The target is a tail fiber assembly protein from Stenotrophomonas.

Target sequence: MYAVNGKGYRVVSDATQLLPGETAMTVLPDDLVARLKVLEARSDRDLELRASDWTQMADAPLTALEKASYQAYRQALRDLPSAPGFPDVPWPPVPVIKDGAASNGQGTIHP

Starting minibinder sequence: NETLEELREQLRVVLLLFKLKAKNASGKRRKEIQKAIKQTKKMFKSKDKKKIFNFIAEMHRKYMISNQ

A model of the two together, with the target as the first chain:
């Protein structure tokens, strides 16, 4: 079941695990589901910002164009929660890094 | 004590959230979420309430911003 308050939600096994101000929910109404979608999408946006922090470092192994592309991408991420219809909106595409940069995947590089 | 149907409704919410995350993710993270989607779909076949609950809790703990 879910323990829900005004700030967020968590999974609990039973009502004895509730904290003050939490409501137990075993069935999630549409307005609660819509709220969960917003909370999770904001978290996902924050994750993509943190995952791209390295691209803003002065010594990042990026061309000037690649760095500028990441700056634009990160600005688009910052603007996402203000877009009409968030979280059901197109996400900005991750910039392409040419010449096989040290990425082990698409658009996310960690030292 | 949740019913099996209540737990399956919570699985449907987990699946909905993962489908949204897969649209929003790229690269390695997208592949991880797509794998979690497959696991979630298989969990609907279970009749074991404890197994379903433990799976829901693990998916939130591992992939979601649930308030711990």
């Amino acid at each position: 079941m879910y323990a829900v308050n005004g700030k967020g939600y968590r999974v609990v096994s039973d009502a004895t695990q509730l904290l003050p101000g939490e409501t137990a929910m075993t069935v999630l109404p549409d307005d609660l589901v819509a709220r969960l979608k917003v909370l999770e999408a904001r978290s996902d946006r924050d994750l993509e910002l943190r995952a791209s922090d390295w691209t803003q470092m002065a010594d990042a192994p990026l061309t000037a164009l690649e760095k500028a592309s990441y700056q634009a991408y990160r600005q688009a991420l910052r603007d996402l929660p203000s877009a009409p219809g968030f979280p059901d909106v197109p996400w900005p595409p991750v910039p392409v890094i040419k010449d096989g940069a040290a990425s082990n995947g698409q658009g996310t590089i960690h030292p | 004590n949740e019913t099996l149907e209540e737990l399956r409704e919570q699985l449907r919410v987990v699946l909905l959230l993962f489908k949204l995350k897969a649209k929003n993710a790229s690269g390695k993270r997208r592949k991880e979420i797509q794998k979690a989607i497959k696991q979630t779909k298989k969990m609907f076949k279970s009749k074991d309430k404890k197994k379903i609950f433990n799976f829901i809790a693990e998916m939130h703990r591992k992939y979601m911003i649930s308030n711990q």

All structures and effects on binding below were predicted rather than measured, and are presumably reasonable guesses.

## Design 1: L16K/S26T/G27D

L16K/S26T/G27D ranked worse than the starting binder and was dropped. In helix 1, L16 had grazed target V33 and K37. With the binder docked differently, K16 lay against target L47, near the like charge of target R50, and loop positions 26 and 27 lost their faint contacts. Repulsion may have contributed, but no edit was tested alone.

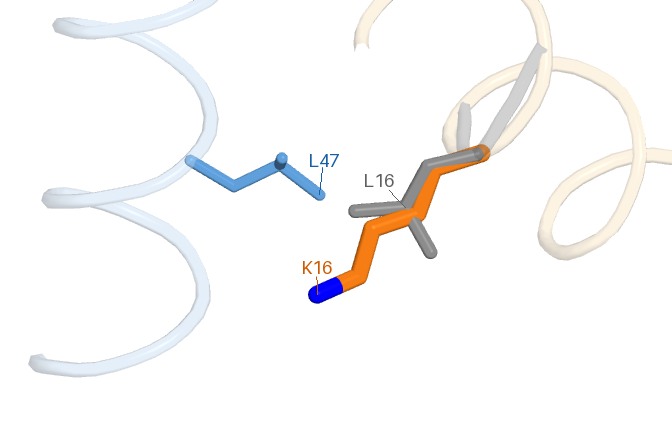
L16K near target L47, with the old binder laid onto the new pose, the old side chain in gray, the new in orange and the target in blue. Only one of the repeated predictions is pictured each time, with dashes for its possible hydrogen bonds; the text follows the consensus of the predictions, so the two can differ.

## Design 2: V13L

V13L made predicted binding much weaker, so the start remained the running best. V13, in helix 1, had rested against target L28, whereas the variant could not be placed reliably. The longer leucine may have been hard to accommodate in this version of the binder.

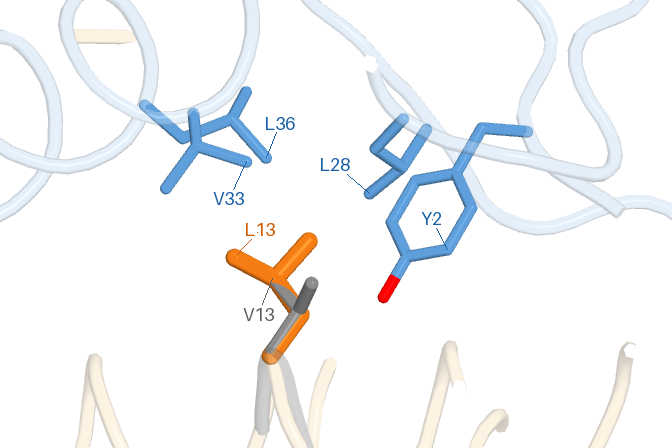
V13L laid onto the earlier pose, with target Y2, L28, V33 and L36.

## Design 3: E2L/A57I/Q68M

E2L/A57I/Q68M was computed to be strongly unfavorable and was discarded. Near the binder's N terminus, L2 still touched target M1 and T26 but lacked glutamate's hydrogen bond to the M1 backbone. I57, in helix 3, pressed more closely on target V11, while terminal M68 made no lasting contact. Binder E6 and H60 also lost their hydrogen bonds to target T26 and Y2, respectively. These polar losses plausibly outweighed the added packing.

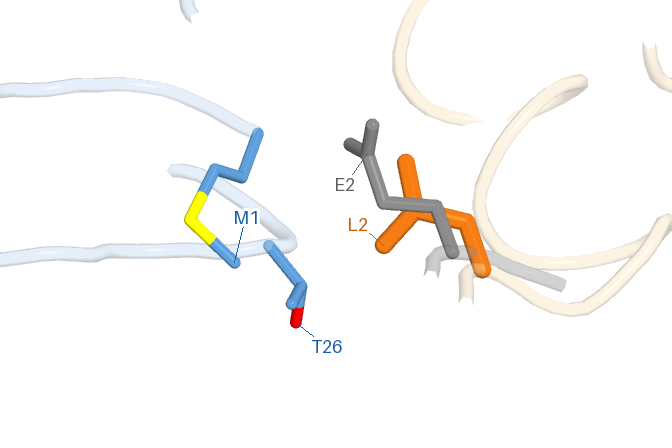
E2L beside target M1 and T26.

## Design 4: M64F

M64F ranked better and became the running best. Both side chains, in the binder's C-terminal loop, lay against target E40, so local contacts did not explain the gain. Elsewhere, binder S26 gained hydrogen bonds and R29 a salt bridge, all to target E48, while binder E6 and L17 lost some contacts. The ring may have acted by subtly reseating the binder.

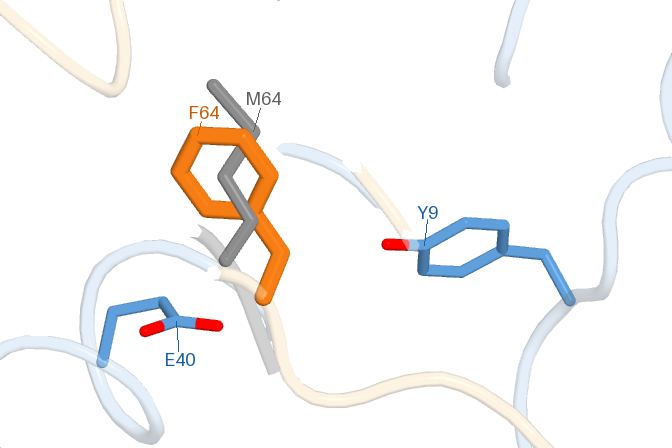
M64F with target Y9 and E40.

## Design 5: H60Y

H60Y was predicted to be very harmful and was not kept. From helix 3, H60 had hydrogen bonded to target Y2 and Y9 while nestling against both and V11. With tyrosine, no dependable binding arrangement emerged. Its larger ring and more distant hydroxyl probably could not reproduce histidine's geometry.

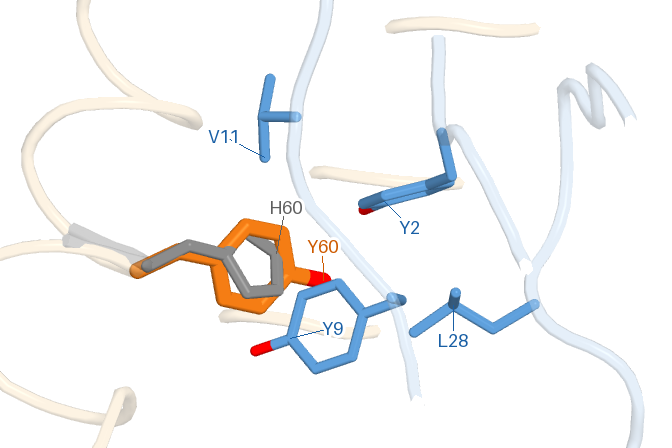
H60Y laid onto the earlier pose, among target Y2, Y9, V11 and L28.

## Design 6: E2Y

E2Y ranked far worse than the running best and was rejected. E2 had touched target M1 and T26 and hydrogen bonded to the M1 backbone; the variant's placement was uncertain. Together with design 3, this suggested that the site suits a carboxylate better than a hydrophobic or aromatic group.

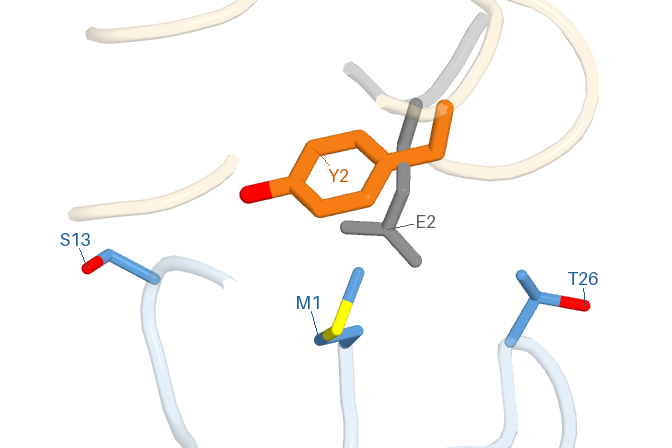
E2Y laid onto the earlier pose, near target M1, S13 and T26.

## Design 7: N24R/A36L/S66N

With N24R/A36L/S66N, predicted binding was stronger, and all three edits were carried forward. In helix 1, N24 had simply leaned on target W91. R24 stretched along target A41, D44 and W91, forming a salt bridge to D44 and a backbone hydrogen bond to W91. In the C-terminal loop, N66 added a backbone pairing with target Y9. Position 36, in helix 2, made no stable target contact before or after. Arginine's reach and charge offered a likely explanation, though this design alone could not assign credit.

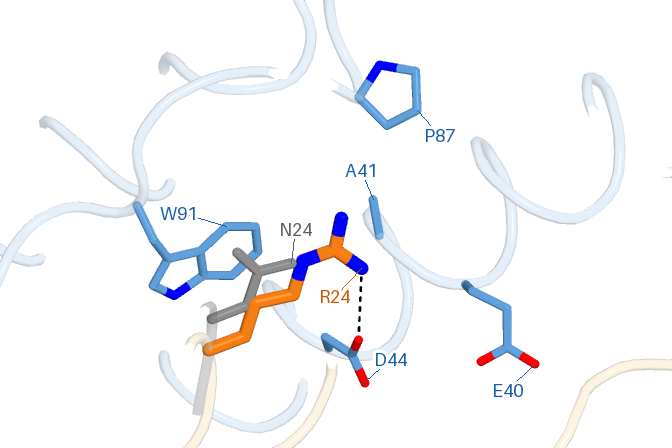
N24R with target E40, A41, D44, P87 and W91.

## Design 8: F64M

The reversion F64M was predicted to be harmless but no improvement, so F64 stayed. Either side chain now only brushed target Y9 and E40. Phenylalanine's earlier advantage apparently depended on the rest of the sequence.

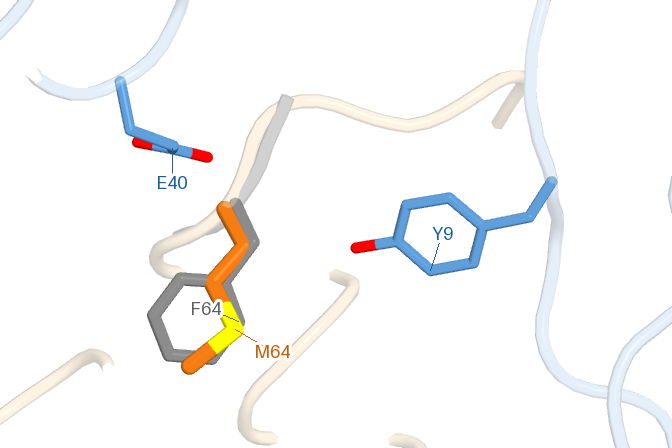
F64M beside target Y9 and E40.

## Design 9: I65Y

I65Y ranked about the same, and the running best kept isoleucine. In the C-terminal loop, I65 had lain against target L39 and E40. Y65 touched L39 and S43, preserved the backbone hydrogen bond to E40 and added one to target Y9. Helix 1 gained packing too, without evident benefit. Backbone bonds do not require a particular side chain, which may explain the tolerance.

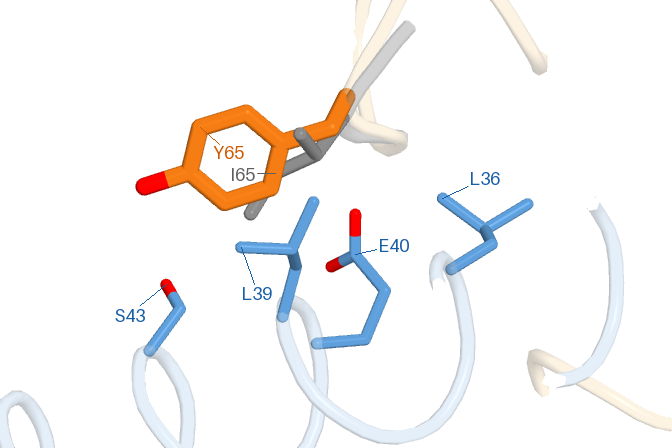
I65Y with target L36, L39, E40 and S43.

## Design 10: K21D

K21D was computed to be highly unfavorable and was dropped. K21, in helix 1, had formed salt bridges with target E40 and D44. The variant docked differently, with D21 just grazing target K7. An acid facing two other acids probably turned attraction into repulsion.

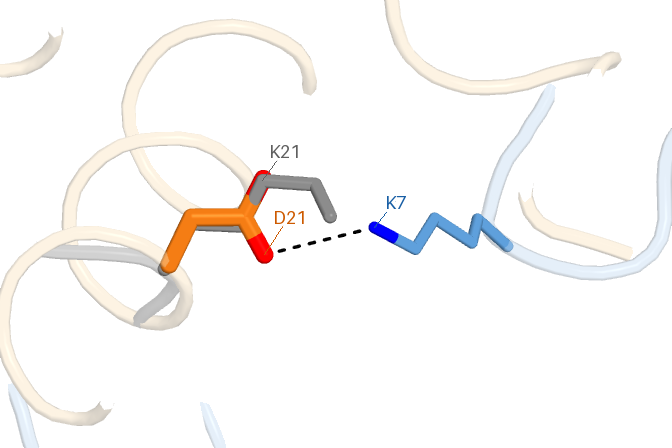
K21D near target K7, with the old binder laid onto the new pose.

## Design 11: N1D

N1D left predicted binding essentially unchanged and was not adopted. The binder's first residue had only skimmed target S13 and D14, and aspartate made no persistent contact. There seemed to be little to lose here.

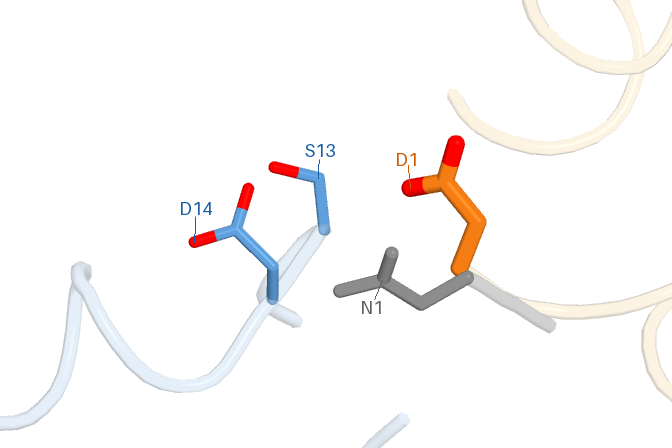
N1D near target S13 and D14.

## Design 12: V13L

V13L, tried again on the running best, was predicted to be helpful and was kept. By now V13 had no lasting contact with the target, and leucine's extra carbon let it reach target L28. In design 2, valine had already touched that residue. The same edit may therefore have crowded one interface and filled a gap in another, a reason to revisit edits after other positions change.

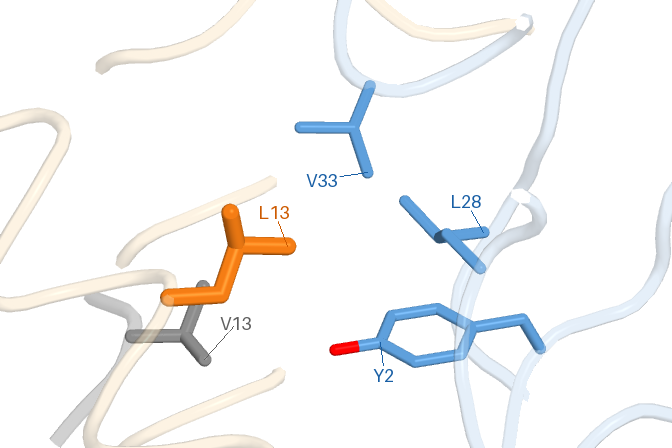
V13L with target Y2, L28 and V33.

## Design 13: R24F/F53M/I65L

R24F/F53M/I65L ranked far worse and was discarded. No reliable complex was obtained, leaving only the old contacts as clues. Phenylalanine could not replace the salt bridge from binder R24 to target D44. Methionine removed the helix 3 ring that had covered target V11, V12 and S13, and leucine reshaped the side chain beside target L39 and E40. Any of these could have contributed.

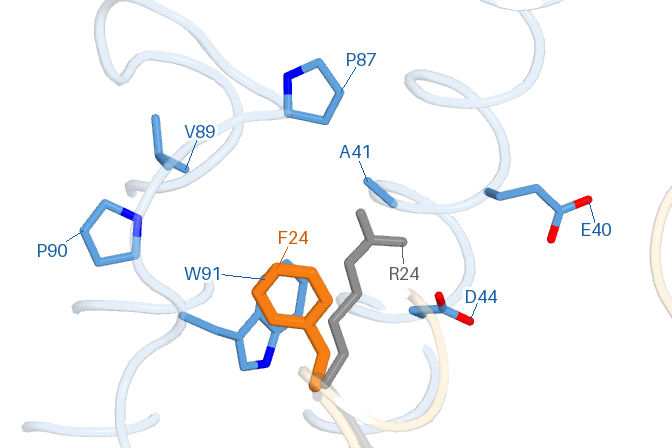
R24F laid onto the earlier pose, with target residues including A41, D44 and W91.

## Design 14: Q10L/A25K/F53I

Predicted binding was much weaker with Q10L/A25K/F53I, and the running best stood. In helix 1, L10 touched target Y2 and L28 but gave up glutamine's hydrogen bond to the target T26 backbone. I53 only grazed target S13, where F53 had covered V11 through S13. The binder shifted, and although loop residue K25 formed salt bridges with target D44 and E48, its neighbor S26 lost its hydrogen bonds to E48. The new charge pairs apparently could not offset the combined losses.

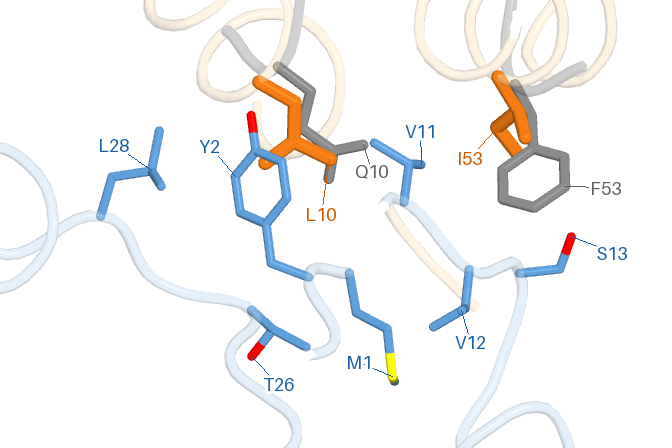
Q10L and F53I with target residues including Y2, V11, V12, S13, T26 and L28.

## Design 15: R24M

R24M was predicted to be harmful, so arginine stayed. Methionine preserved the packing along target A41, D44 and W91 and the backbone hydrogen bond to W91, but not the salt bridge to D44. This single edit suggested that arginine's charge mattered in addition to its length.

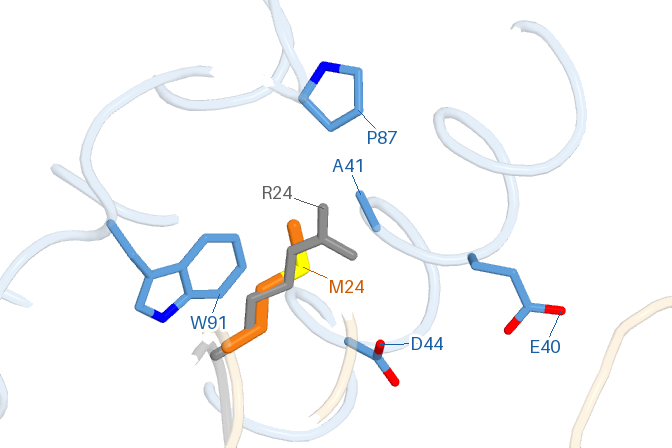
R24M with target E40, A41, D44, P87 and W91.

## Design 16: N66S

The reversion N66S was computed to be neutral, and N66 was retained. Both small polar residues rested against target Y9. This hinted that position 66 had not driven the gain in design 7.

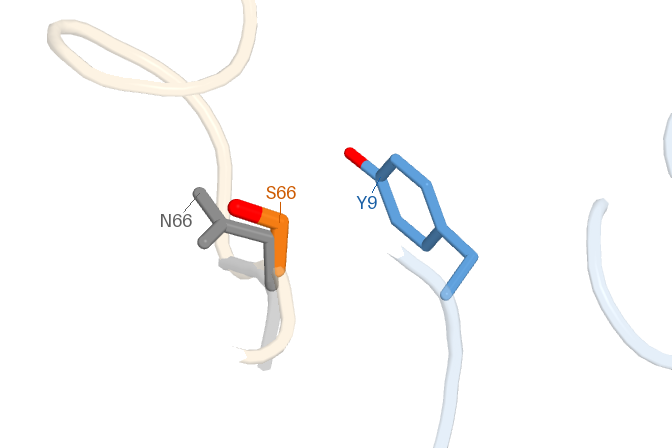
N66S beside target Y9.

## Design 17: F53Y

F53Y ranked about level with the running best and was not carried forward. Tyrosine covered target V11, V12 and S13 as phenylalanine had, adding a hydrogen bond to the S13 backbone. The shared ring seemed to be what counted, and the new bond may merely have repaid the cost of taking a hydroxyl out of water.

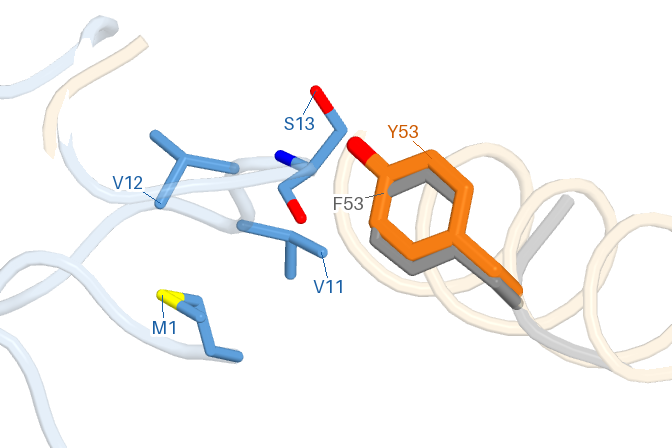
F53Y with target M1, V11, V12 and S13.

## What the predictions favored

The overall best was design 12, carrying V13L/N24R/A36L/M64F/S66N. It ranked far better than the start, and its interface was predicted with confidence.

Final sequence: NETLEELREQLRLVLLLFKLKAKRASGKRRKEIQKLIKQTKKMFKSKDKKKIFNFIAEMHRKYFINNQ

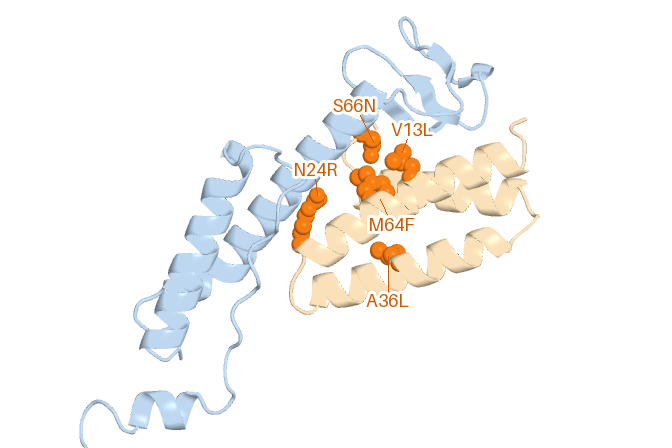
The final complex, with the target in pale blue, the binder in pale orange and side chains that differ from the start as orange spheres.

The predictions favored long, positive side chains at binder positions 21, 24 and 29, facing the acidic E40, D44 and E48 of the target's helix, with binder S26 hydrogen bonding to E48. Against the target's strands, they favored an aromatic ring at binder 53 and histidine at 60. Binder E2 and Q10 supplied hydrogen bonds to the target's backbone, while leucine at 13 suited target L28 only after other edits were in place.

The binder's C-terminal loop held target Y9 and E40 partly through backbone bonds, and tolerated phenylalanine or methionine at 64, isoleucine or tyrosine at 65, and asparagine or serine at 66. The predictions argued against an acid at binder 21, an uncharged residue at 24, and tyrosine at 2 or 60. Losing the ring at 53 also looked risky, though that was only tried alongside other edits.